The starting design is a 120-residue nanobody that rests against a mostly helical face of L-idonate 5-dehydrogenase from Micrococcaceae. Nothing here was measured in the lab: structures and binding effects alike are computational predictions.

Target sequence: MERRSLNRPVLEKYLREHALASQMCLRYLGAVCHQWRNTDLGPELAKMYEQVRDDHNDLRAIMGRLGFEEISGCRVRIGNKCLSDRFSTIKMGIPPTMAGTQMQLDAVCGLLSSKLAMWNTLLSLVTSEERLNPVELISLAERGQWQIDRVHSLSSQMRPEQFTYTRR

Starting nanobody: QVQLQESGGGLVQAGGSLRLSCAASGRTDSLDLMAWFRQTPGKEREFVAAIDLSDDSTLYADSVKGRLTISRGNAKNTVSLQMNVLKPDDTAVYYCAALDLGFNSISVYWGQGTQVTVSS

The predicted pose of the binder on its target:
């Protein structure tokens, strides 16, 4: 009958770690988008990137409503480094070819799966924290499932271009 | 894999009461939450109430607090929505939902809905 109390410091750390993971997901997906921008899949990859970016912004908004955003003394929330889509390729030693794309897609798939686990965690807490909106969270979770399914489908379409060739 | 059946809707005068029921069947062992939503014509579906199946804790929309109560039903895998002091604004189709929150997946199951009409 009595509502359980949230451990707010634990939830805050959990969400901040996921916000960092979400930024990493955008970097990998951004690199894939750049590499494939002039292909038939380019527009779809760009739409996926926009949706994932919107989810990142939604996470930050949720964190703000929970009181986890800082105003002063806080570093810029989008990052404190000079970042580029090419950074992940150099940093990870992945070649700047379409063959390196699969490692980035695999990373994106893992990070999207982690994000869905985060949405489900928040959904499991809606009866303990009224600032969590179940309509919003269901939408985010369903969208996250669609993103995972779509990356699997895109990966299947992109593997032949990376690992095989057509006799011409 | 989970089917939901709502019952208990109908016509009631303002100030009256109704009790809605939702029975889940199929593979129900993994369900985490059950909830009620409602929809009026021309508007988007809105949240009404939810219950956590692990500990029976509840959440209510502000518009229904103090008037509507979600609870476990007597039958296995059943939840109820007790609706008191009904207003014409409560007129809607009421949908039951069940959520299966996996590690890396989500399933949301919806009932077909039951009409509630509150006359002024």
């Amino acid at each position: 009958m009595e509502r359980r109390s949230l451990n707010r410091p634990v939830l805050e750390k959990y969400l901040r770690e996921h916000a960092l993971a979400s930024q990493m997901c955008l970097r990998y997906l951004g690199a894939v988008c750049h590499q494939w921008r002039n292909t038939d899949l380019g527009p779809e990859l760009a739409k996926m990137y926009e949706q994932v970016r919107d989810d990142h912004n939604d996470l930050r908004a949720i964190m703000g409503r929970l009181g986890f955003e800082e105003i002063s003394g806080c570093r810029v929330r989008i990052g404190n480094k000079c970042l580029s889509d090419r950074f992940s390729t150099i940093k990870m030693g992945i070649p700047p070819t379409m063959a390196g794309t699969q490692m980035q897609l695999d990373a994106v798939c893992g990070l999207l799966s982690s994000k869905l686990a985060m949405w489900n965690t928040l959904l499991s807490l809606v009866t303990s924290e009224e600032r969590l909106n179940p309509v919003e969270l269901i939408s985010l979770a369903e969208r996250g499932q669609w993103q995972i399914d779509r990356v699997h489908s895109l990966s299947s379409q992109m593997r032949p271009e990376q690992f095989t060739y057509t006799r011409r | 894999q989970v089917q939901l059946q709502e019952s208990g809707g109908g016509l009631v005068q303002a100030g009256g009461s109704l009790r809605l029921s939702c029975a889940a069947s199929g593979r129900t062992d993994s369900l985490d939450l059950m909830a009620w939503f409602r929809q009026t014509p021309g508007k988007e579906r809105e949240f009404v109430a939810a219950i956590d199946l692990s500990d029976d804790s509840t959440l209510y929309a502000d518009s229904v607090k103090g008037r509507l109560t979600i609870s476990r039903g007597n039958a296995k895998n059943t939840v109820s929505l007790q609706m008191n002091v009904l207003k014409p604004d409560d007129t809607a189709v009421y949908y039951c939902a069940a959520l299966d929150l996996g590690f890396n997946s989500i399933s949301v199951y919806w009932g077909q809905g039951t009409q509630v009409t509150v006359s002024s």

Numbering is sequential along each chain, not by an antibody scheme. The binder's CDR3 lies across the target's helices from Asn120 to Gln145, its CDR2 reaches target Thr127 and the N-terminus, and framework Phe37 and Phe47 lean on target Val135 and Pro134. Each step edits the nanobody and is judged against the reference, the best design so far.

Step 1, Gly102Glu/Phe103Gln, is expected to give a weaker binder. Glu102 retains glycine's backbone hydrogen bond to target Asn120, and Gln103 adds one to the backbone of target Ala117, but binder Ile106 slips off target Glu142. Replacing glycine may strain the loop.

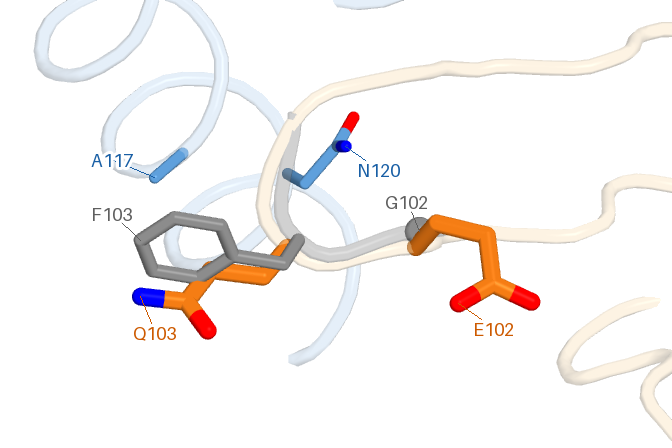
Gly102Glu/Phe103Gln beside target Ala117 and Asn120, with old side chains in gray, new ones in orange and the target in blue. Each close-up shows one of several predicted models, with close polar atoms joined by dashes; only those that persist from model to model count as bonds in the text.

With Ser30Gly/Ile106Phe in step 2, computed binding goes up, and this becomes the reference. Position 30 has no steady contact either way. Phe106 keeps isoleucine's contacts with target Ala141, Glu142 and Gln145 and also reaches Leu116, Leu123 and Ile138. The broad ring plausibly covers this hydrophobic patch more fully.

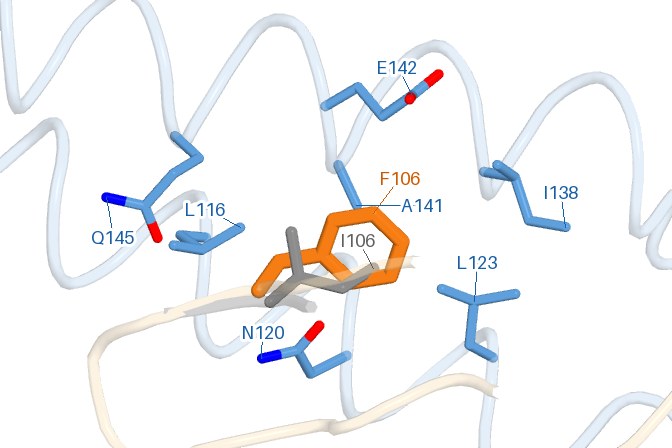
Ile106Phe among target Leu116, Leu123, Ile138, Ala141, Glu142 and Gln145.

Step 3, Ser57Gly/Val108Phe, ranks far lower. Without its hydroxyl, CDR2 position 57 loses the hydrogen bond to target Thr127. Phe108 trades target Glu142 for Ile138, while binder Phe37 loses its own contact with Ile138, perhaps crowded out.

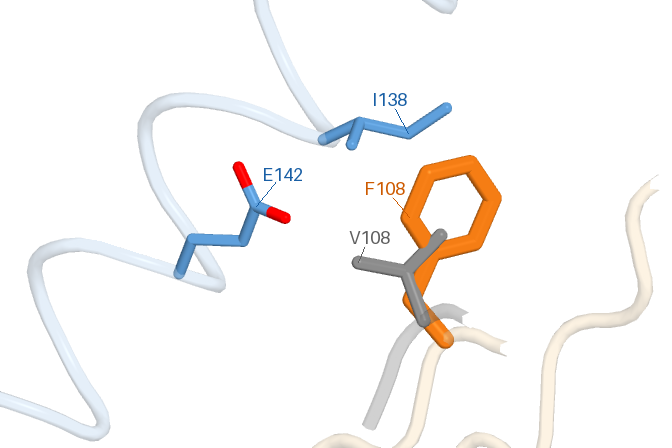
Val108Phe near target Ile138 and Glu142.

In step 4, Ser57Gln/Ser105Val, the modelled interaction gets much weaker. The longer Gln57 reaches target Arg3 and Arg4, hydrogen bonding to the latter's backbone, but gives up the bond to Thr127. Val105 preserves the backbone bond to target Asn120, though neighbouring Phe106 leaves target Leu116. New contacts need not compensate for old ones.

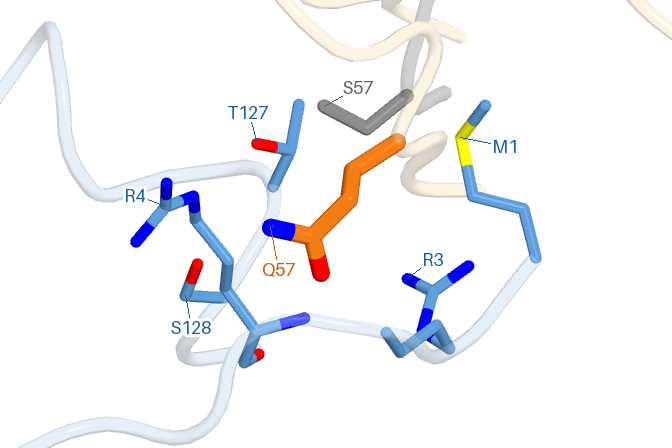
Ser57Gln with target Arg3, Arg4 and Thr127.

Step 5, Phe103Ala/Val108Ile, is expected to help and is carried forward. Position 103 only grazes target Ala117 with or without its ring. Ile108 spans target Ile138 and Glu142, where valine met just Glu142, so the extra carbon may improve the fit, although binder Phe37 loses Ile138.

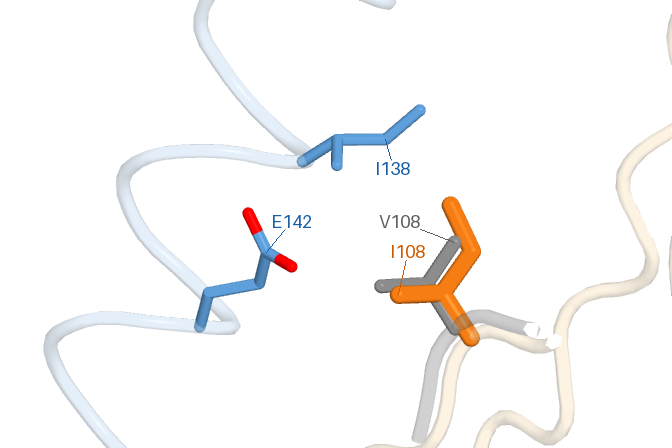
Val108Ile against target Ile138 and Glu142.

Leu59Met/Ile108Val, step 6, ranks about level, and the reference stays. Met59 holds target Val126 and Thr127 but swaps Pro134 for Glu130. Val108 now reaches both target Ile138 and Glu142. Binder Phe37 gains packing while binder Asp62 nears the like-charged target Glu130, effects that may cancel.

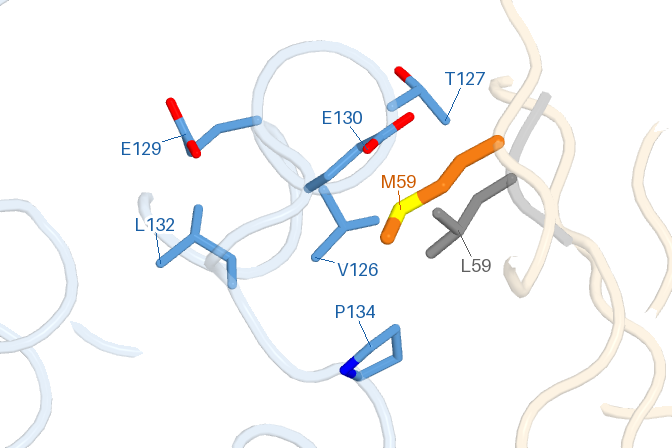
Leu59Met near target Val126, Thr127, Glu130 and Pro134.

The modelled interaction gets stronger in step 7, Asp52Asn/Asp100Glu, giving a new reference. Asp52 only brushed the target, whereas Asn52 hydrogen bonds to the backbone of target Ser124 and lies against Thr127. An amide can donate a hydrogen bond where a carboxylate cannot, a likely explanation since position 100 has no steady contact before or after.

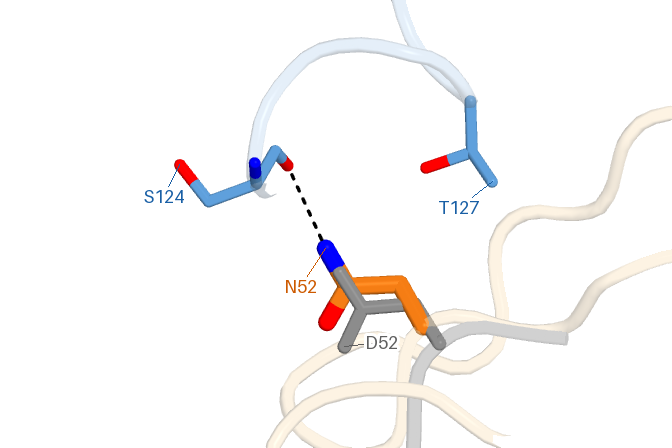
Asp52Asn beside target Ser124 and Thr127.

Step 8, Leu101Ile/Phe106Leu, is expected to hurt. Ile101 touches the same target residues as leucine, but Leu106 loses target Leu116, Glu142 and the backbone bond to Gln145. Binder Asn52 also loses its hydrogen bond. Leucine may be too small to replace the ring.

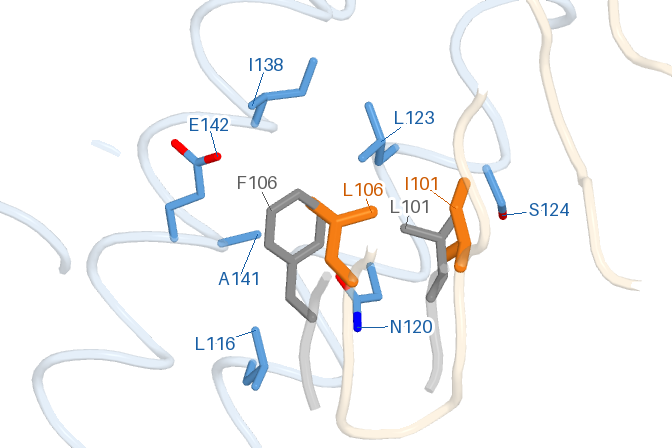
Leu101Ile/Phe106Leu with target Leu116, Asn120, Leu123, Ser124, Ala141 and Glu142.

For step 9, Gly102Ile/Phe106Tyr, computed binding goes down sharply. Ile102 no longer holds target Asn120, and Tyr106 loses target Leu123 and the Gln145 bond. A branched residue in place of glycine could distort the loop, and a hydroxyl could suit the nonpolar patch poorly.

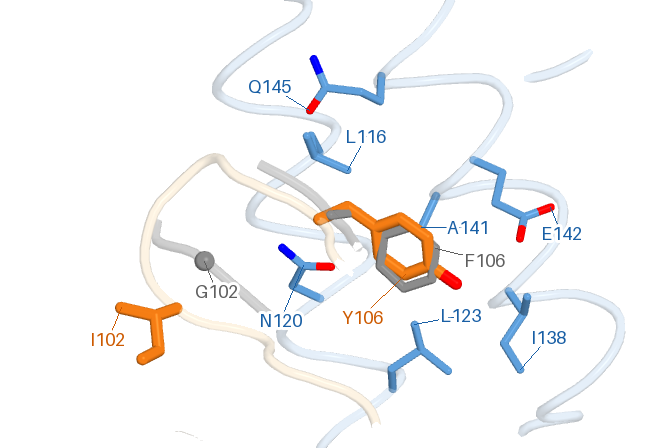
Gly102Ile/Phe106Tyr with target Leu116, Asn120, Leu123 and Gln145.

Leu59Ile/Phe106Val ranks lower in step 10. Ile59 lets go of target Pro134. Val106 keeps target Leu116, Ala141 and the Gln145 bond but falls short of Leu123 and Glu142, suggesting that hydrophobicity without reach is not enough.

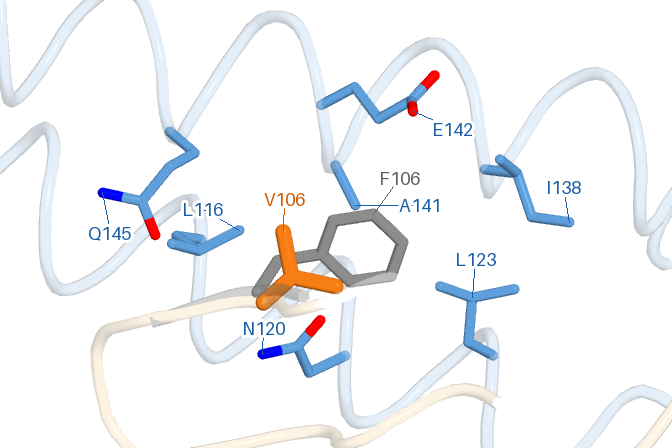
Phe106Val among target Leu116, Leu123, Ala141, Glu142 and Gln145.

Step 11, Ala50Asn/Ser105Asn, is expected to be a far weaker binder. In the reference, Ala50 skims target Thr127 and the backbone of Ser105 bonds to target Asn120. The variant cannot be placed reliably on the target, so contacts offer no explanation.

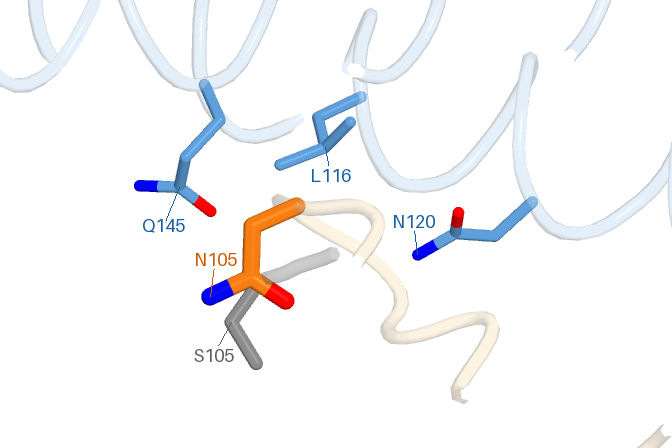
Ser105Asn, overlaid on the earlier design's pose, near target Leu116, Asn120 and Gln145.

Ser57Asn/Leu101Tyr, in step 12, ranks much lower. Tyr101 covers target Asn120, Leu123 and Ser124 just as leucine does, but Asn57 merely brushes target Thr127 and Ser128. As with glycine and glutamine, serine's hydrogen bond disappears, a plausible common cause.

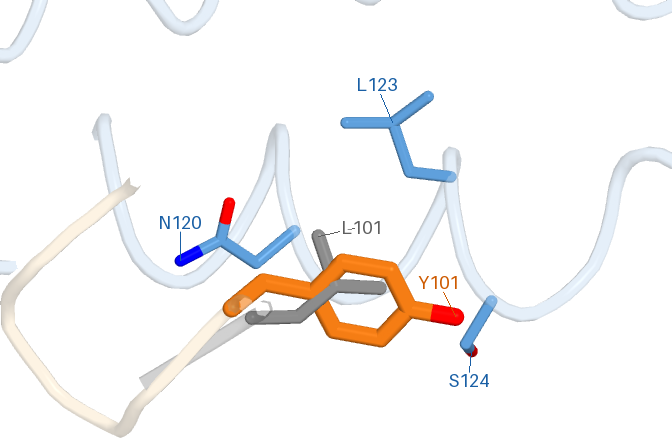
Leu101Tyr over target Asn120, Leu123 and Ser124.

Step 13, Asn104Ser/Ile108Leu, leaves computed binding essentially unchanged and is not kept. Position 104 stays at the fringe of the interface. Leu108 sits more loosely on target Ile138 and Glu142, while binder Phe47 picks up target Val135. Both edited sites seem to allow some variation.

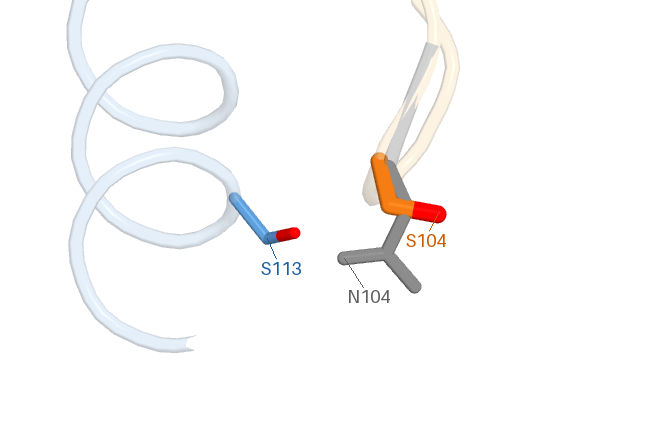
Asn104Ser near target Ser113.

With Leu99Met/Leu101Phe in step 14, the modelled interaction holds about steady, so the reference stands. Met99 keeps target Ile138 but loses Leu123, and Phe101 matches leucine's contacts. There is apparently room for a ring at 101, with no evident gain.

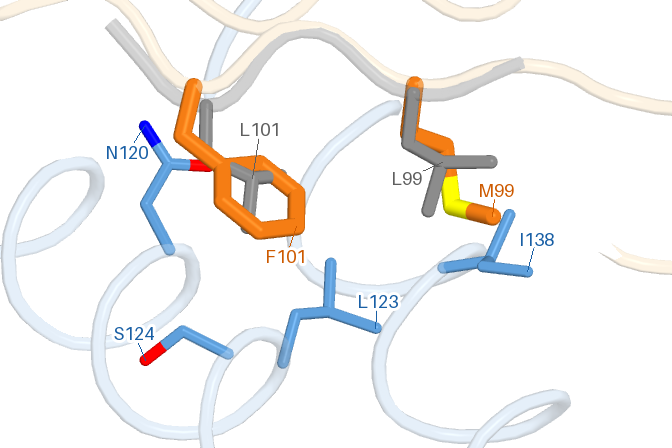
Leu99Met/Leu101Phe against target Asn120, Leu123, Ser124 and Ile138.

Computed binding goes down in step 15, Gly102Tyr/Asn104Ser. Tyr102 keeps the backbone bond to target Asn120 and Ser104 remains peripheral, so the contacts do not explain the drop. Since Ser104 appeared in a neutral step, suspicion falls on the loss of glycine's backbone freedom.

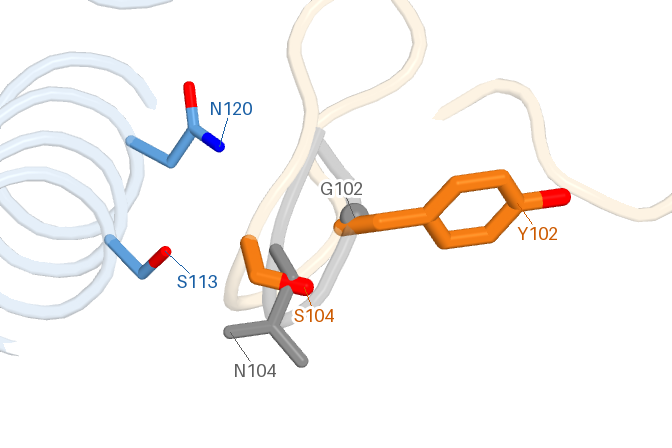
Gly102Tyr/Asn104Ser near target Ser113 and Asn120.

Step 16, Asp56Glu/Phe106Leu, is expected to bind more weakly. Glu56 drops aspartate's contact with target Met1. Leu106 keeps target Ala141, Glu142 and the Gln145 bond but misses Leu116 and Leu123, again covering less than phenylalanine.

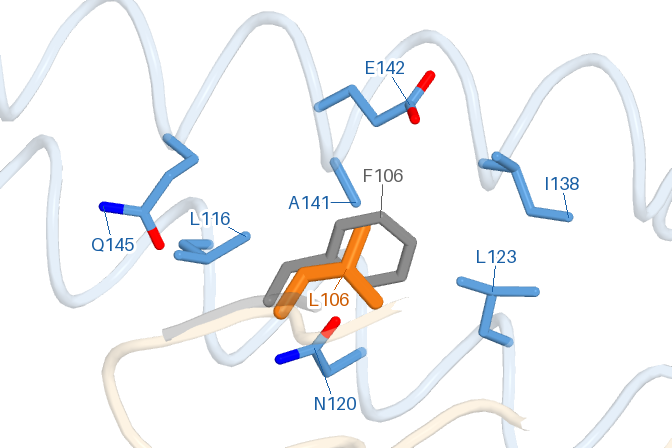
Phe106Leu among target Leu116, Leu123, Ala141, Glu142 and Gln145.

Gly102Asp/Phe106Glu, step 17, ranks far lower. No dependable pose emerges, so the new contacts are unknown. A carboxylate at 106 would face the target's leucines and acidic Glu142, probably a poor match, and Asp102 replaces the flexible glycine beside target Asn120.

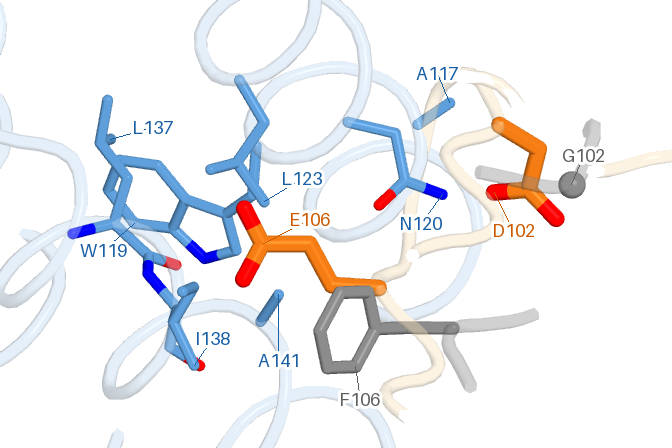
Gly102Asp/Phe106Glu, overlaid on the earlier design's pose, near target Asn120, Leu123, Ile138 and Ala141.

In step 18, Leu99Tyr/Leu101Ile, the modelled interaction gets far weaker. Both original leucines press on target Leu123, but the variant's placement is too uncertain to show what replaces that packing. Tyrosine may be too bulky at 99, though Ile101 also featured in an earlier decline.

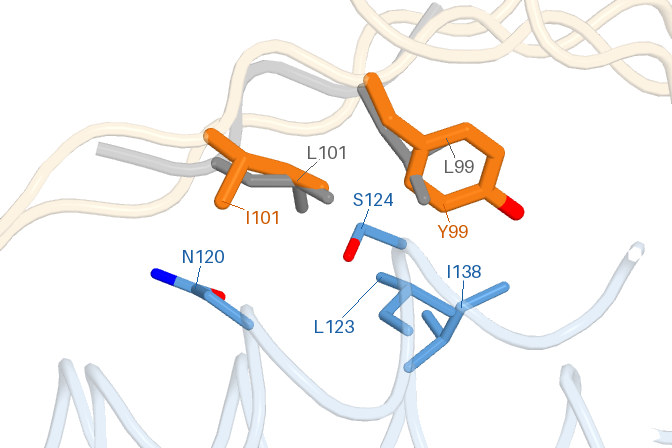
Leu99Tyr/Leu101Ile with target Asn120, Leu123, Ser124 and Ile138.

The best design overall is the reference from step 7, carrying Ser30Gly/Asp52Asn/Asp100Glu/Phe103Ala/Ile106Phe/Val108Ile. It ranks far higher than the start, and its interface is predicted with confidence.

Final nanobody: QVQLQESGGGLVQAGGSLRLSCAASGRTDGLDLMAWFRQTPGKEREFVAAINLSDDSTLYADSVKGRLTISRGNAKNTVSLQMNVLKPDDTAVYYCAALELGANSFSIYWGQGTQVTVSS

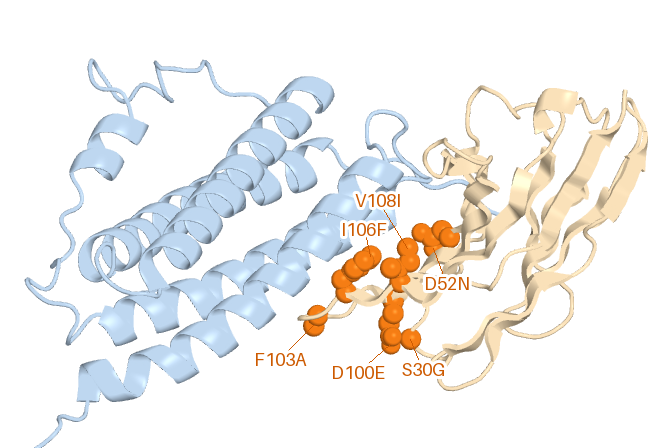
The whole final complex, with the target in pale blue, the binder in pale orange and side chains that differ from the start as orange spheres.

Edits always came in pairs, so what this target wants at any single position is an inference. The predictions favor nonpolar CDR3 side chains over the target's Leu116, Leu123, Ile138 and Ala141. Phenylalanine at binder position 106 is central, flanked by leucine or methionine at 99, leucine or phenylalanine at 101, and a medium aliphatic residue such as isoleucine at 108. They also favor keeping Gly102 and Ser105, whose backbones hydrogen bond to target Asn120.

In CDR2, the predictions favor short polar side chains: Asn52 for the backbone of target Ser124, and Ser57 for target Thr127. Leucine or methionine at 59 covers target Val126 and Thr127, with framework Phe47 on target Pro134.

Designs rank lower when they replace Ser57, Gly102 or Ser105, put a smaller, hydroxyl-bearing or charged side chain at 106, or carry tyrosine at 99, isoleucine or tyrosine at 101, or phenylalanine at 108, so these are the changes to avoid.